Side-chain substitutions in a nanobody against a Sulfolobaceae esterase

The surface this nanobody covered on its target, an esterase from Sulfolobaceae, was made up of the N-terminal helix, a second helix, and neighboring strands and loops. It mixed hydrophobic side chains with charges of both signs. All structures here were computed, as was every judgment of whether binding rose, fell or held; nothing was measured.

Target sequence: MMEEDFNNLLYKNEALFRFMGIKFTKVEKGYAEVTLDYKEELTRIGGMLHGAIIFASMDYAGSYAVKSLGVKDAFTIQFNILFMKQMKEQPFKFVARVIRHTRKYAYVEIEAYSKGELSAKGSGVWHIINDKE

Starting nanobody: EVQLVESGGGLVQAGGSLRLSCAASGFISHFYLMTWYRQAPGKEREWVAAIFLEYMTDYADSVKGRFTISRDNSKNTVYLQMNSLKPEDTAVYYCNVKEPAEGNSRSDYWGQGTQVTVSS

The predicted pose of the binder on its target:
């Protein structure tokens, strides 16, 4: 799938994706990259990205890294984030990799960058939904 | 490799309905983008509707509210339910499937088309 077509479908179908201005720049089997433009509405007091926005961006990247495995669906069931540095300056980039998966679960690691500097690190588990037949 | 075969076309009176099917041979992942296009004689091919996964859909303005795209990955099949058909819906309808890709490994598959003719 072209990332361009995919982003257009998400923009039309998901108000949160559109509101945040997220873009997938790379999606391949077990891997996804997203970018996010700075918008004042996405910040906390002090002008850095709100932690909730960082989570949402990581969750989009992780979810579609898992879905790119070709599964029917996937839902986040556990997620931890270490916020290491404030994310104030573009580009904002989020990189997700499926580290291990079984038929029912995927373990994913996500890194968040601000101006090329690693600024947050996440890890989580997705429950995989498969076709049963 | 994926081969696509459209079916369900035919002649129908204005206001009627048709259901198109696109059957795929070979493996189709839930992560593939599936699209219907149409081409009327003497006109350029027109994007009609798209579905990603089983629930992310989009429609051309000219068909919104009248057409519904759906998919059943257990049957490797995509459907286009066409209601309230108009003469301007007359065209050959083509199914397209895009494999998820980054860079140079993209695959793009087309069916042969099925004719839909809507009479006044």

Numbering runs sequentially along each chain, with no antibody scheme. In the starting model, CDR1 placed H30 against target V71, K72 and D131, and F31 against target V27, Y64, K67 and S68. The nanobody's L33, F52, M56, T57, D58 and K98 lined the target's N-terminal helix. Each design was built from the best one so far, the incumbent, and compared with it.

When the nanobody acquired D58V+A101L, the complex was predicted to be less stable. D58 in CDR2 had formed a salt bridge with target K12, which valine cannot do, while A101 in CDR3 had only grazed target E3 and V27. The variant could not be placed reliably, and neither substitution could be blamed alone.

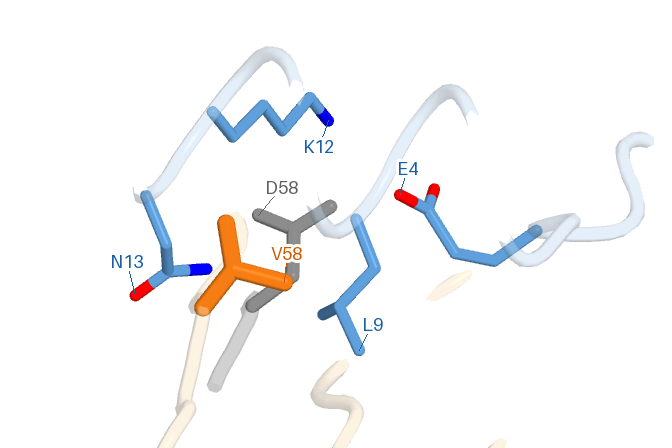
D58V near target L9, K12 and N13, with the old side chain in gray, the new one in orange and target residues in blue. Dashes in these pictures mark polar contacts in a single prediction; some don't hold up in repeat predictions, and the text doesn't count them.

For D58E, the computed binding verdict was strongly unfavorable. Glutamate kept the charge that had paired with target K12 but added a methylene. No trustworthy pose emerged, though the result suggested that side-chain length mattered here.

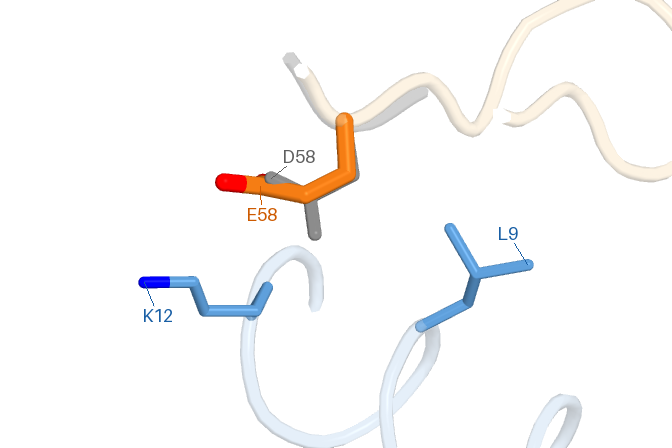
D58E beside target L9 and K12.

With F31L+R106K in place, the modelled binder fell far short of the incumbent. The F31 ring had rested against target V27, Y64, K67 and S68, whereas R106 in CDR3 had no consistent partner. Losing the broad aromatic face was thus the likelier cause, although the substitutions came together and the new pose was uncertain.

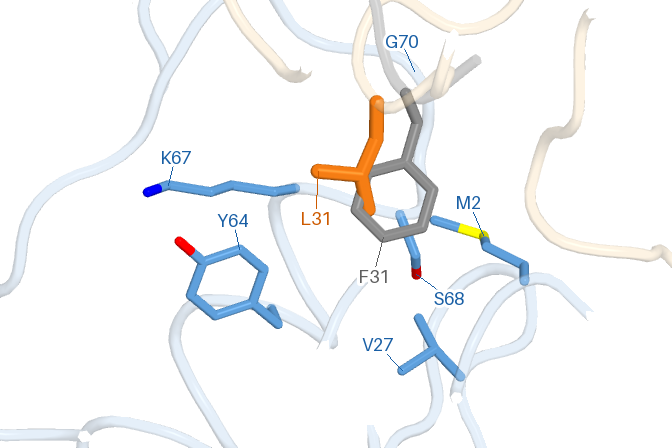
F31L among target V27, Y64, K67 and S68.

After H30Y+L53D, predicted binding moved upward, and this design became the incumbent. Like histidine, Y30 lay against target V71, K72 and D131 and hydrogen-bonded to D131. L53 in CDR2 had brushed target Y64, K67 and K72, and D53 made no lasting contact. A larger ring or the removal of a little-used hydrophobic group may have helped, but the contacts did not settle which.

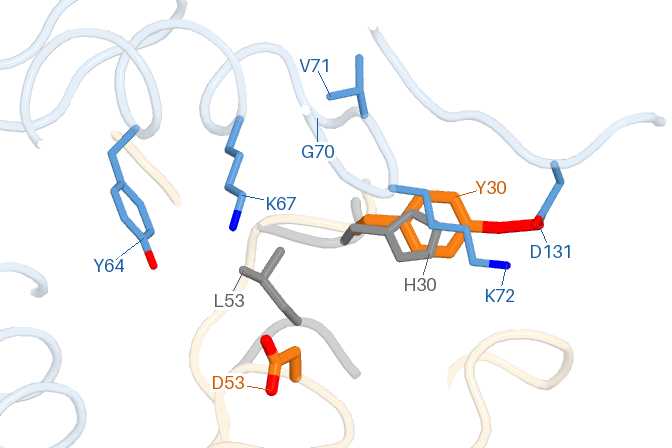
H30Y+L53D with target Y64, K67, V71, K72 and D131.

Owing to D58W+K98I, the modelled interaction was severely undermined. D58 had touched target K12, and K98 in CDR3 had touched target M2 and formed a salt bridge with D5. Hydrophobic replacements removed both complementary charges, a plausible cause, though there was no dependable pose to inspect.

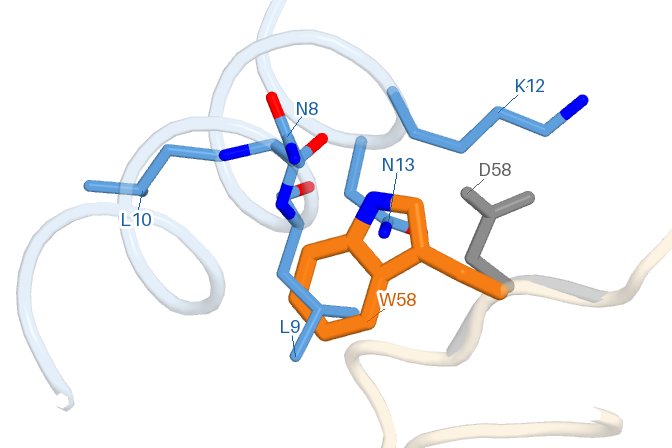
D58W, with the variant laid onto the earlier design's pose, near target L9, K12 and N13.

Engineered into the incumbent, M56T+P100M loosened predicted binding. M56 in CDR2 had reached target L10 and N13, while the shorter threonine met L9 and N13. Position 100 in CDR3 traded target M2 for F6. New contacts from Y30 to target G70 and from F52 to target Y64 did not compensate, perhaps because hydrophobic reach or proline's stiffening of the loop was worth more.

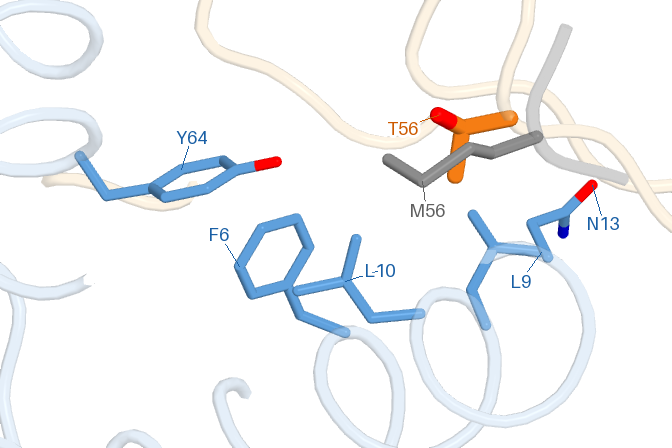
M56T near target L9, L10 and N13.

Once the binder took on Y30W+F31L, the complex was expected to be much less stable, and its geometry was unclear. Tryptophan removed the hydroxyl-bearing ring beside target D131, and leucine removed the ring lying against target M2, V27, Y64, K67 and S68. A second large loss involving F31L strengthened the case for phenylalanine without isolating it.

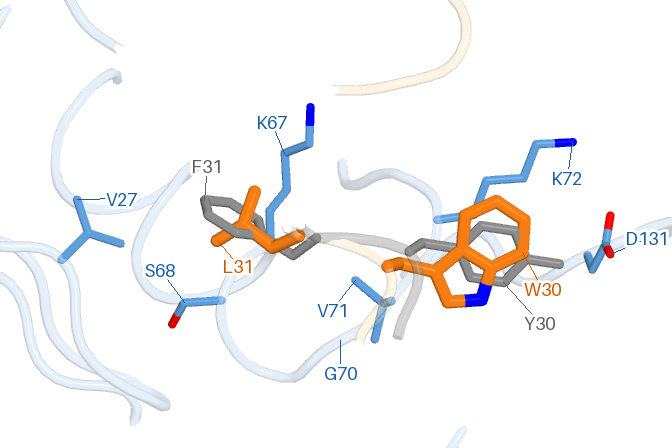
Y30W+F31L with target V27, K67, S68, V71, K72 and D131.

For L33I, the predicted verdict was favorable, and the substitution was carried forward. Leucine at this CDR1 position had contacted only target D5, but isoleucine met M2, D5, F6 and L9. The two are isomers, so branching nearer the backbone probably fitted the helix's hydrophobic face better. Elsewhere, K98 settled against target D5, and E102 gained a salt bridge with target K29.

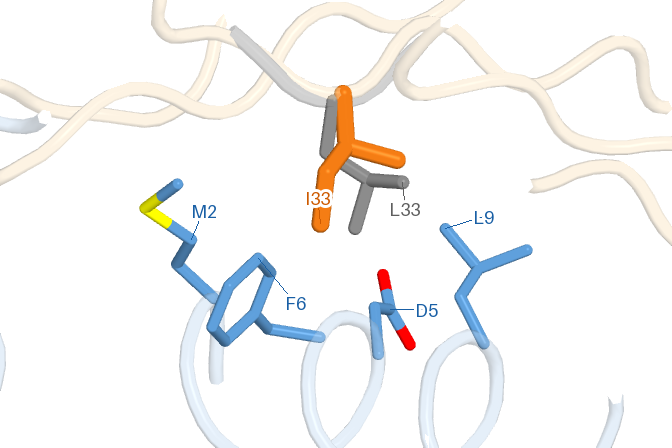
L33I against target M2, D5, F6 and L9.

With F52L+A101F in place, the binder was predicted to underperform the incumbent. L52 still touched target F6, and F101 spread over target F6 and the stretch from F24 to V27, far beyond alanine's reach. However, the pose shifted: F31 lost target M2 and Y64, and I33 lost target F6. The gains, including a salt bridge from D53 to target K67, apparently came at the expense of more useful packing.

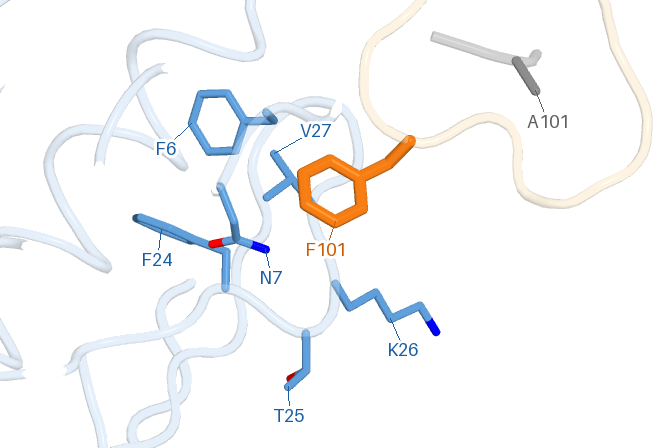
A101F, with the old binder laid onto the new pose, near target F6, F24, T25, K26 and V27.

Following T57A, computed binding moved downward. This CDR2 position hydrogen-bonded to target N13 through its backbone, and alanine kept that bond. The losses lay elsewhere, as M56 left target L9 and P100 left target V27. Threonine's branched side chain may have helped hold the loop in shape.

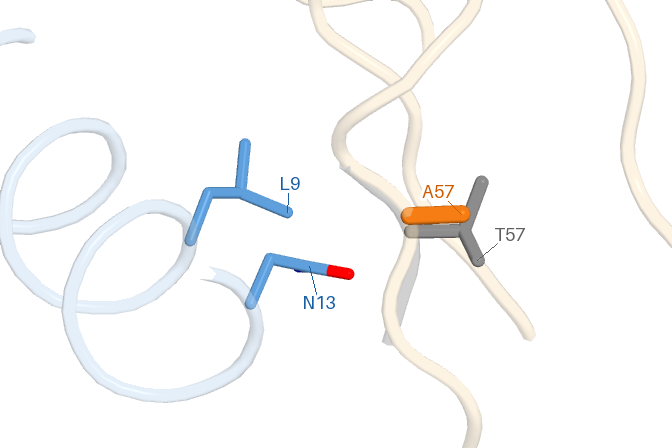
T57A beside target L9 and N13.

As a result of Y30N+P100E, the predicted interaction was weakened. Y30 had spanned target G70, V71, K72 and D131, whereas asparagine engaged only G70. P100 had lain against target M2, V27, E28 and S68, and glutamate kept only V27 and E28, placing its negative charge near that of E28. F31 also lost target F6 and Y64. Repulsion and reduced packing could both have contributed.

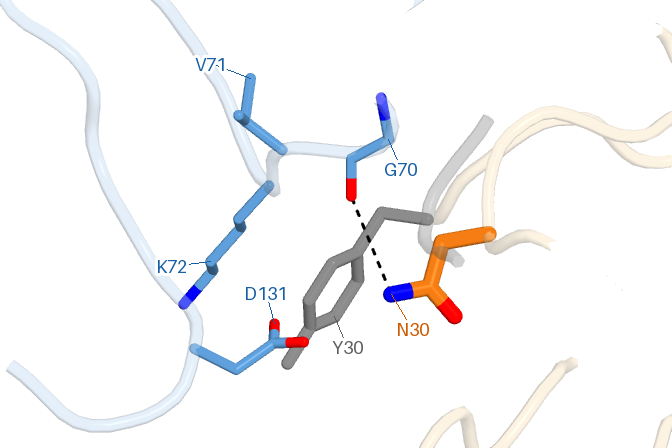
Y30N with target G70, V71, K72 and D131.

Introduced into the incumbent, Y30T roughly preserved modelled binding and was not adopted. Threonine hydrogen-bonded to the backbone of target G70 but gave up the ring's packing and the bond to target D131. Meanwhile D53 gained a salt bridge with target K67, and E102 lost its own with target K29. Either these changes balanced out or the ring mattered less than its contacts implied.

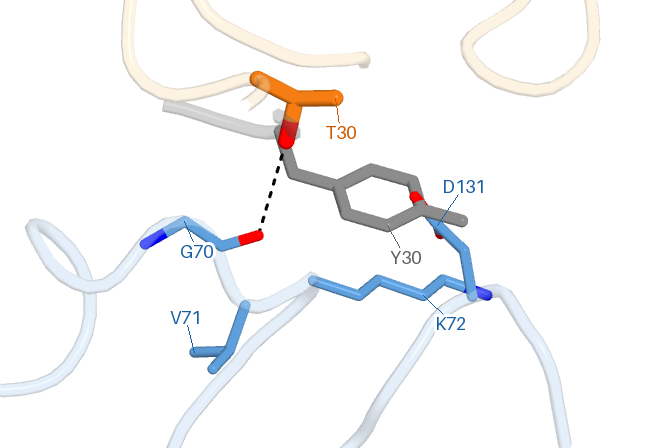
Y30T with target G70, V71, K72 and D131.

When D58E was made again, now in the improved background, the complex was predicted to be far less stable. This time a pose was available: glutamate still touched target K12 but lacked aspartate's salt bridge. The longer side chain presumably put the carboxylate in a poorer position.

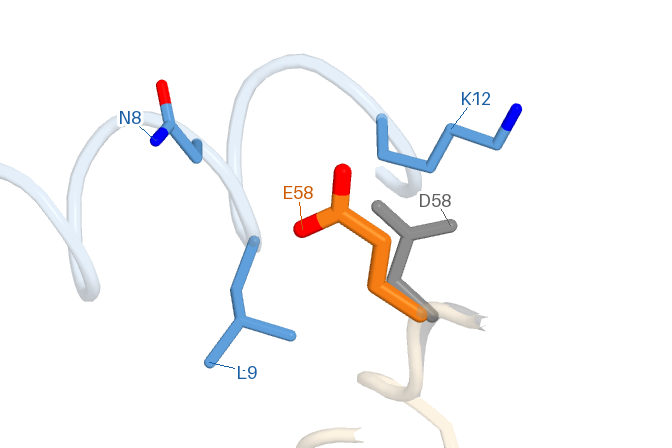
D58E near target N8, L9 and K12.

On M56L+E99L, the computed verdict was favorable, making this the new incumbent. M56 had contacted target F6, L9 and L10, and leucine sat against L9, L10 and N13. Position 99 in CDR3 only skimmed target M2 before and after. Leucine at 56 may have offered hydrophobic packing with less flexibility to lose, or removing E99's charge may have helped. The design did not separate the two, and it won despite F31 losing target F6 and P100 losing target V27.

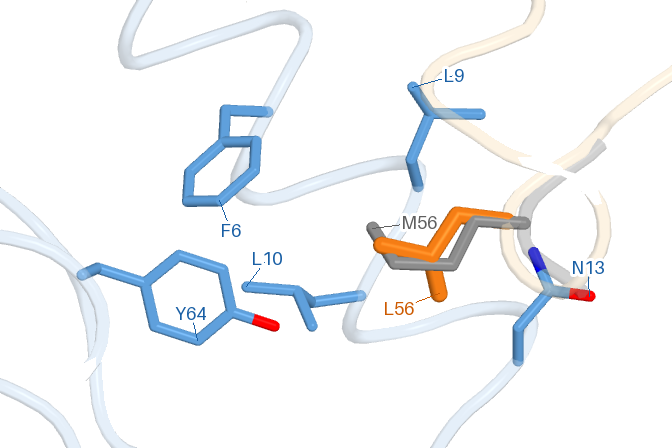
M56L with target F6, L9, L10 and N13.

Carrying Y30R+T35D, the binder trailed the incumbent by a wide margin in the prediction. R30 kept the packing against target G70, V71 and K72 and made a salt bridge with D131. T35, however, had been just within reach of target D5, so aspartate there brought like charges together. That repulsion, at the residue paired with the binder's K98, seemed the likelier culprit. K98 also lost target M1, and P100 lost target E28.

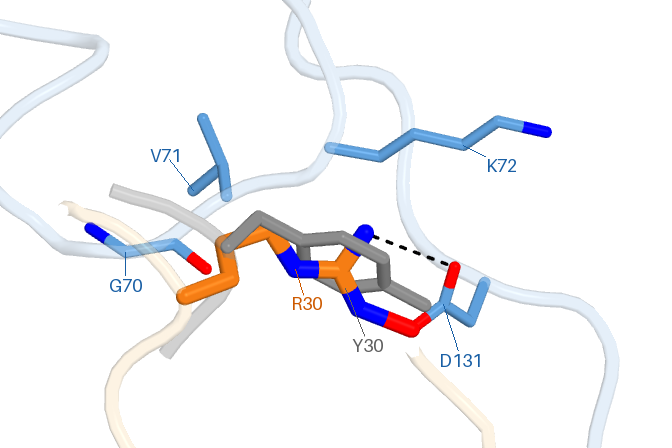
Y30R with target G70, V71, K72 and D131.

After L56Y+K98H, modelled binding dropped sharply. Tyrosine retained leucine's contacts with target L9, L10 and N13 and added a hydrogen bond to E14. Histidine stayed against target M1 and M2 and bonded to the M2 backbone, but lysine's salt bridge with target D5 was gone. A shorter, mostly neutral side chain at 98 was the most evident liability, although a cost from tyrosine's bulk could not be excluded.

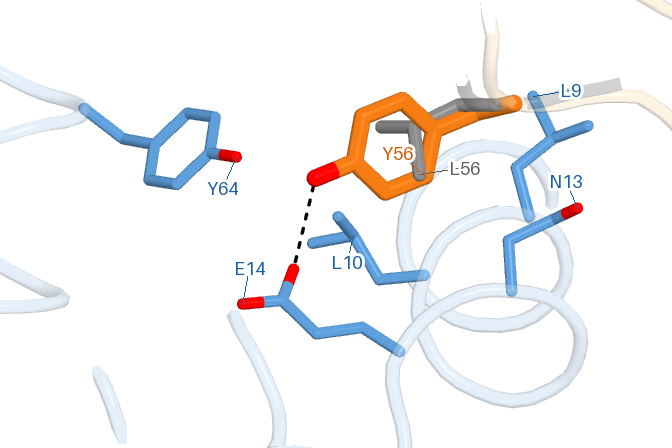
L56Y near target L9, L10, N13 and E14.

Under E102D, the predicted interaction was essentially undisturbed, and the incumbent stayed. E102 in CDR3 had leaned on target K29, while the shorter aspartate found no regular partner, suggesting that this contact contributed little.

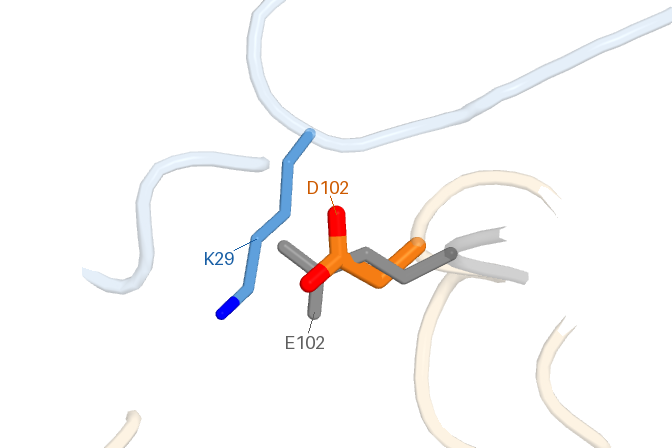
E102D beside target K29.

The best design overall was H30Y+L33I+L53D+M56L+E99L. It had a confidently modelled interface and was predicted to bind far better than the starting nanobody.

Final nanobody: EVQLVESGGGLVQAGGSLRLSCAASGFISYFYIMTWYRQAPGKEREWVAAIFDEYLTDYADSVKGRFTISRDNSKNTVYLQMNSLKPEDTAVYYCNVKLPAEGNSRSDYWGQGTQVTVSS

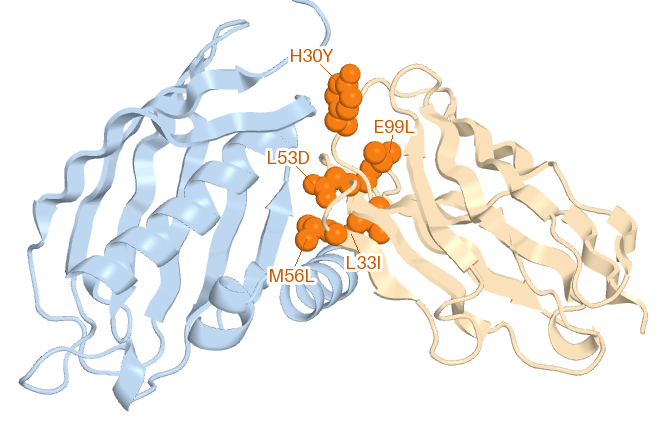
The whole final complex, with the target in pale blue, the binder in pale orange and the side chains that differ from the start as orange spheres.

Taken together, the predictions favored a binder with well-fitted hydrophobic side chains along the target's N-terminal helix. Isoleucine at 33, against target M2, D5, F6 and L9, was the one gain traced to a single substitution. F52 on target F6, L56 on target L9 and L10, P100 on target M2 and E28, and especially the F31 ring among target V27, Y64, K67 and S68 were also preferred, on evidence from paired substitutions. Among polar residues, the predictions favored aspartate specifically at 58 facing target K12, threonine at 57 beside target N13, and probably lysine at 98 facing target D5. Position 30 accepted tyrosine or threonine, and position 102 either acidic residue.

The changes to avoid, by the same predictions, were lengthening D58, trimming T57 and, less certainly, shrinking F31, removing the charge at 58 or 98, placing acids near target D5 or E28, and adding bulk at 101 that might displace the CDR1 packing.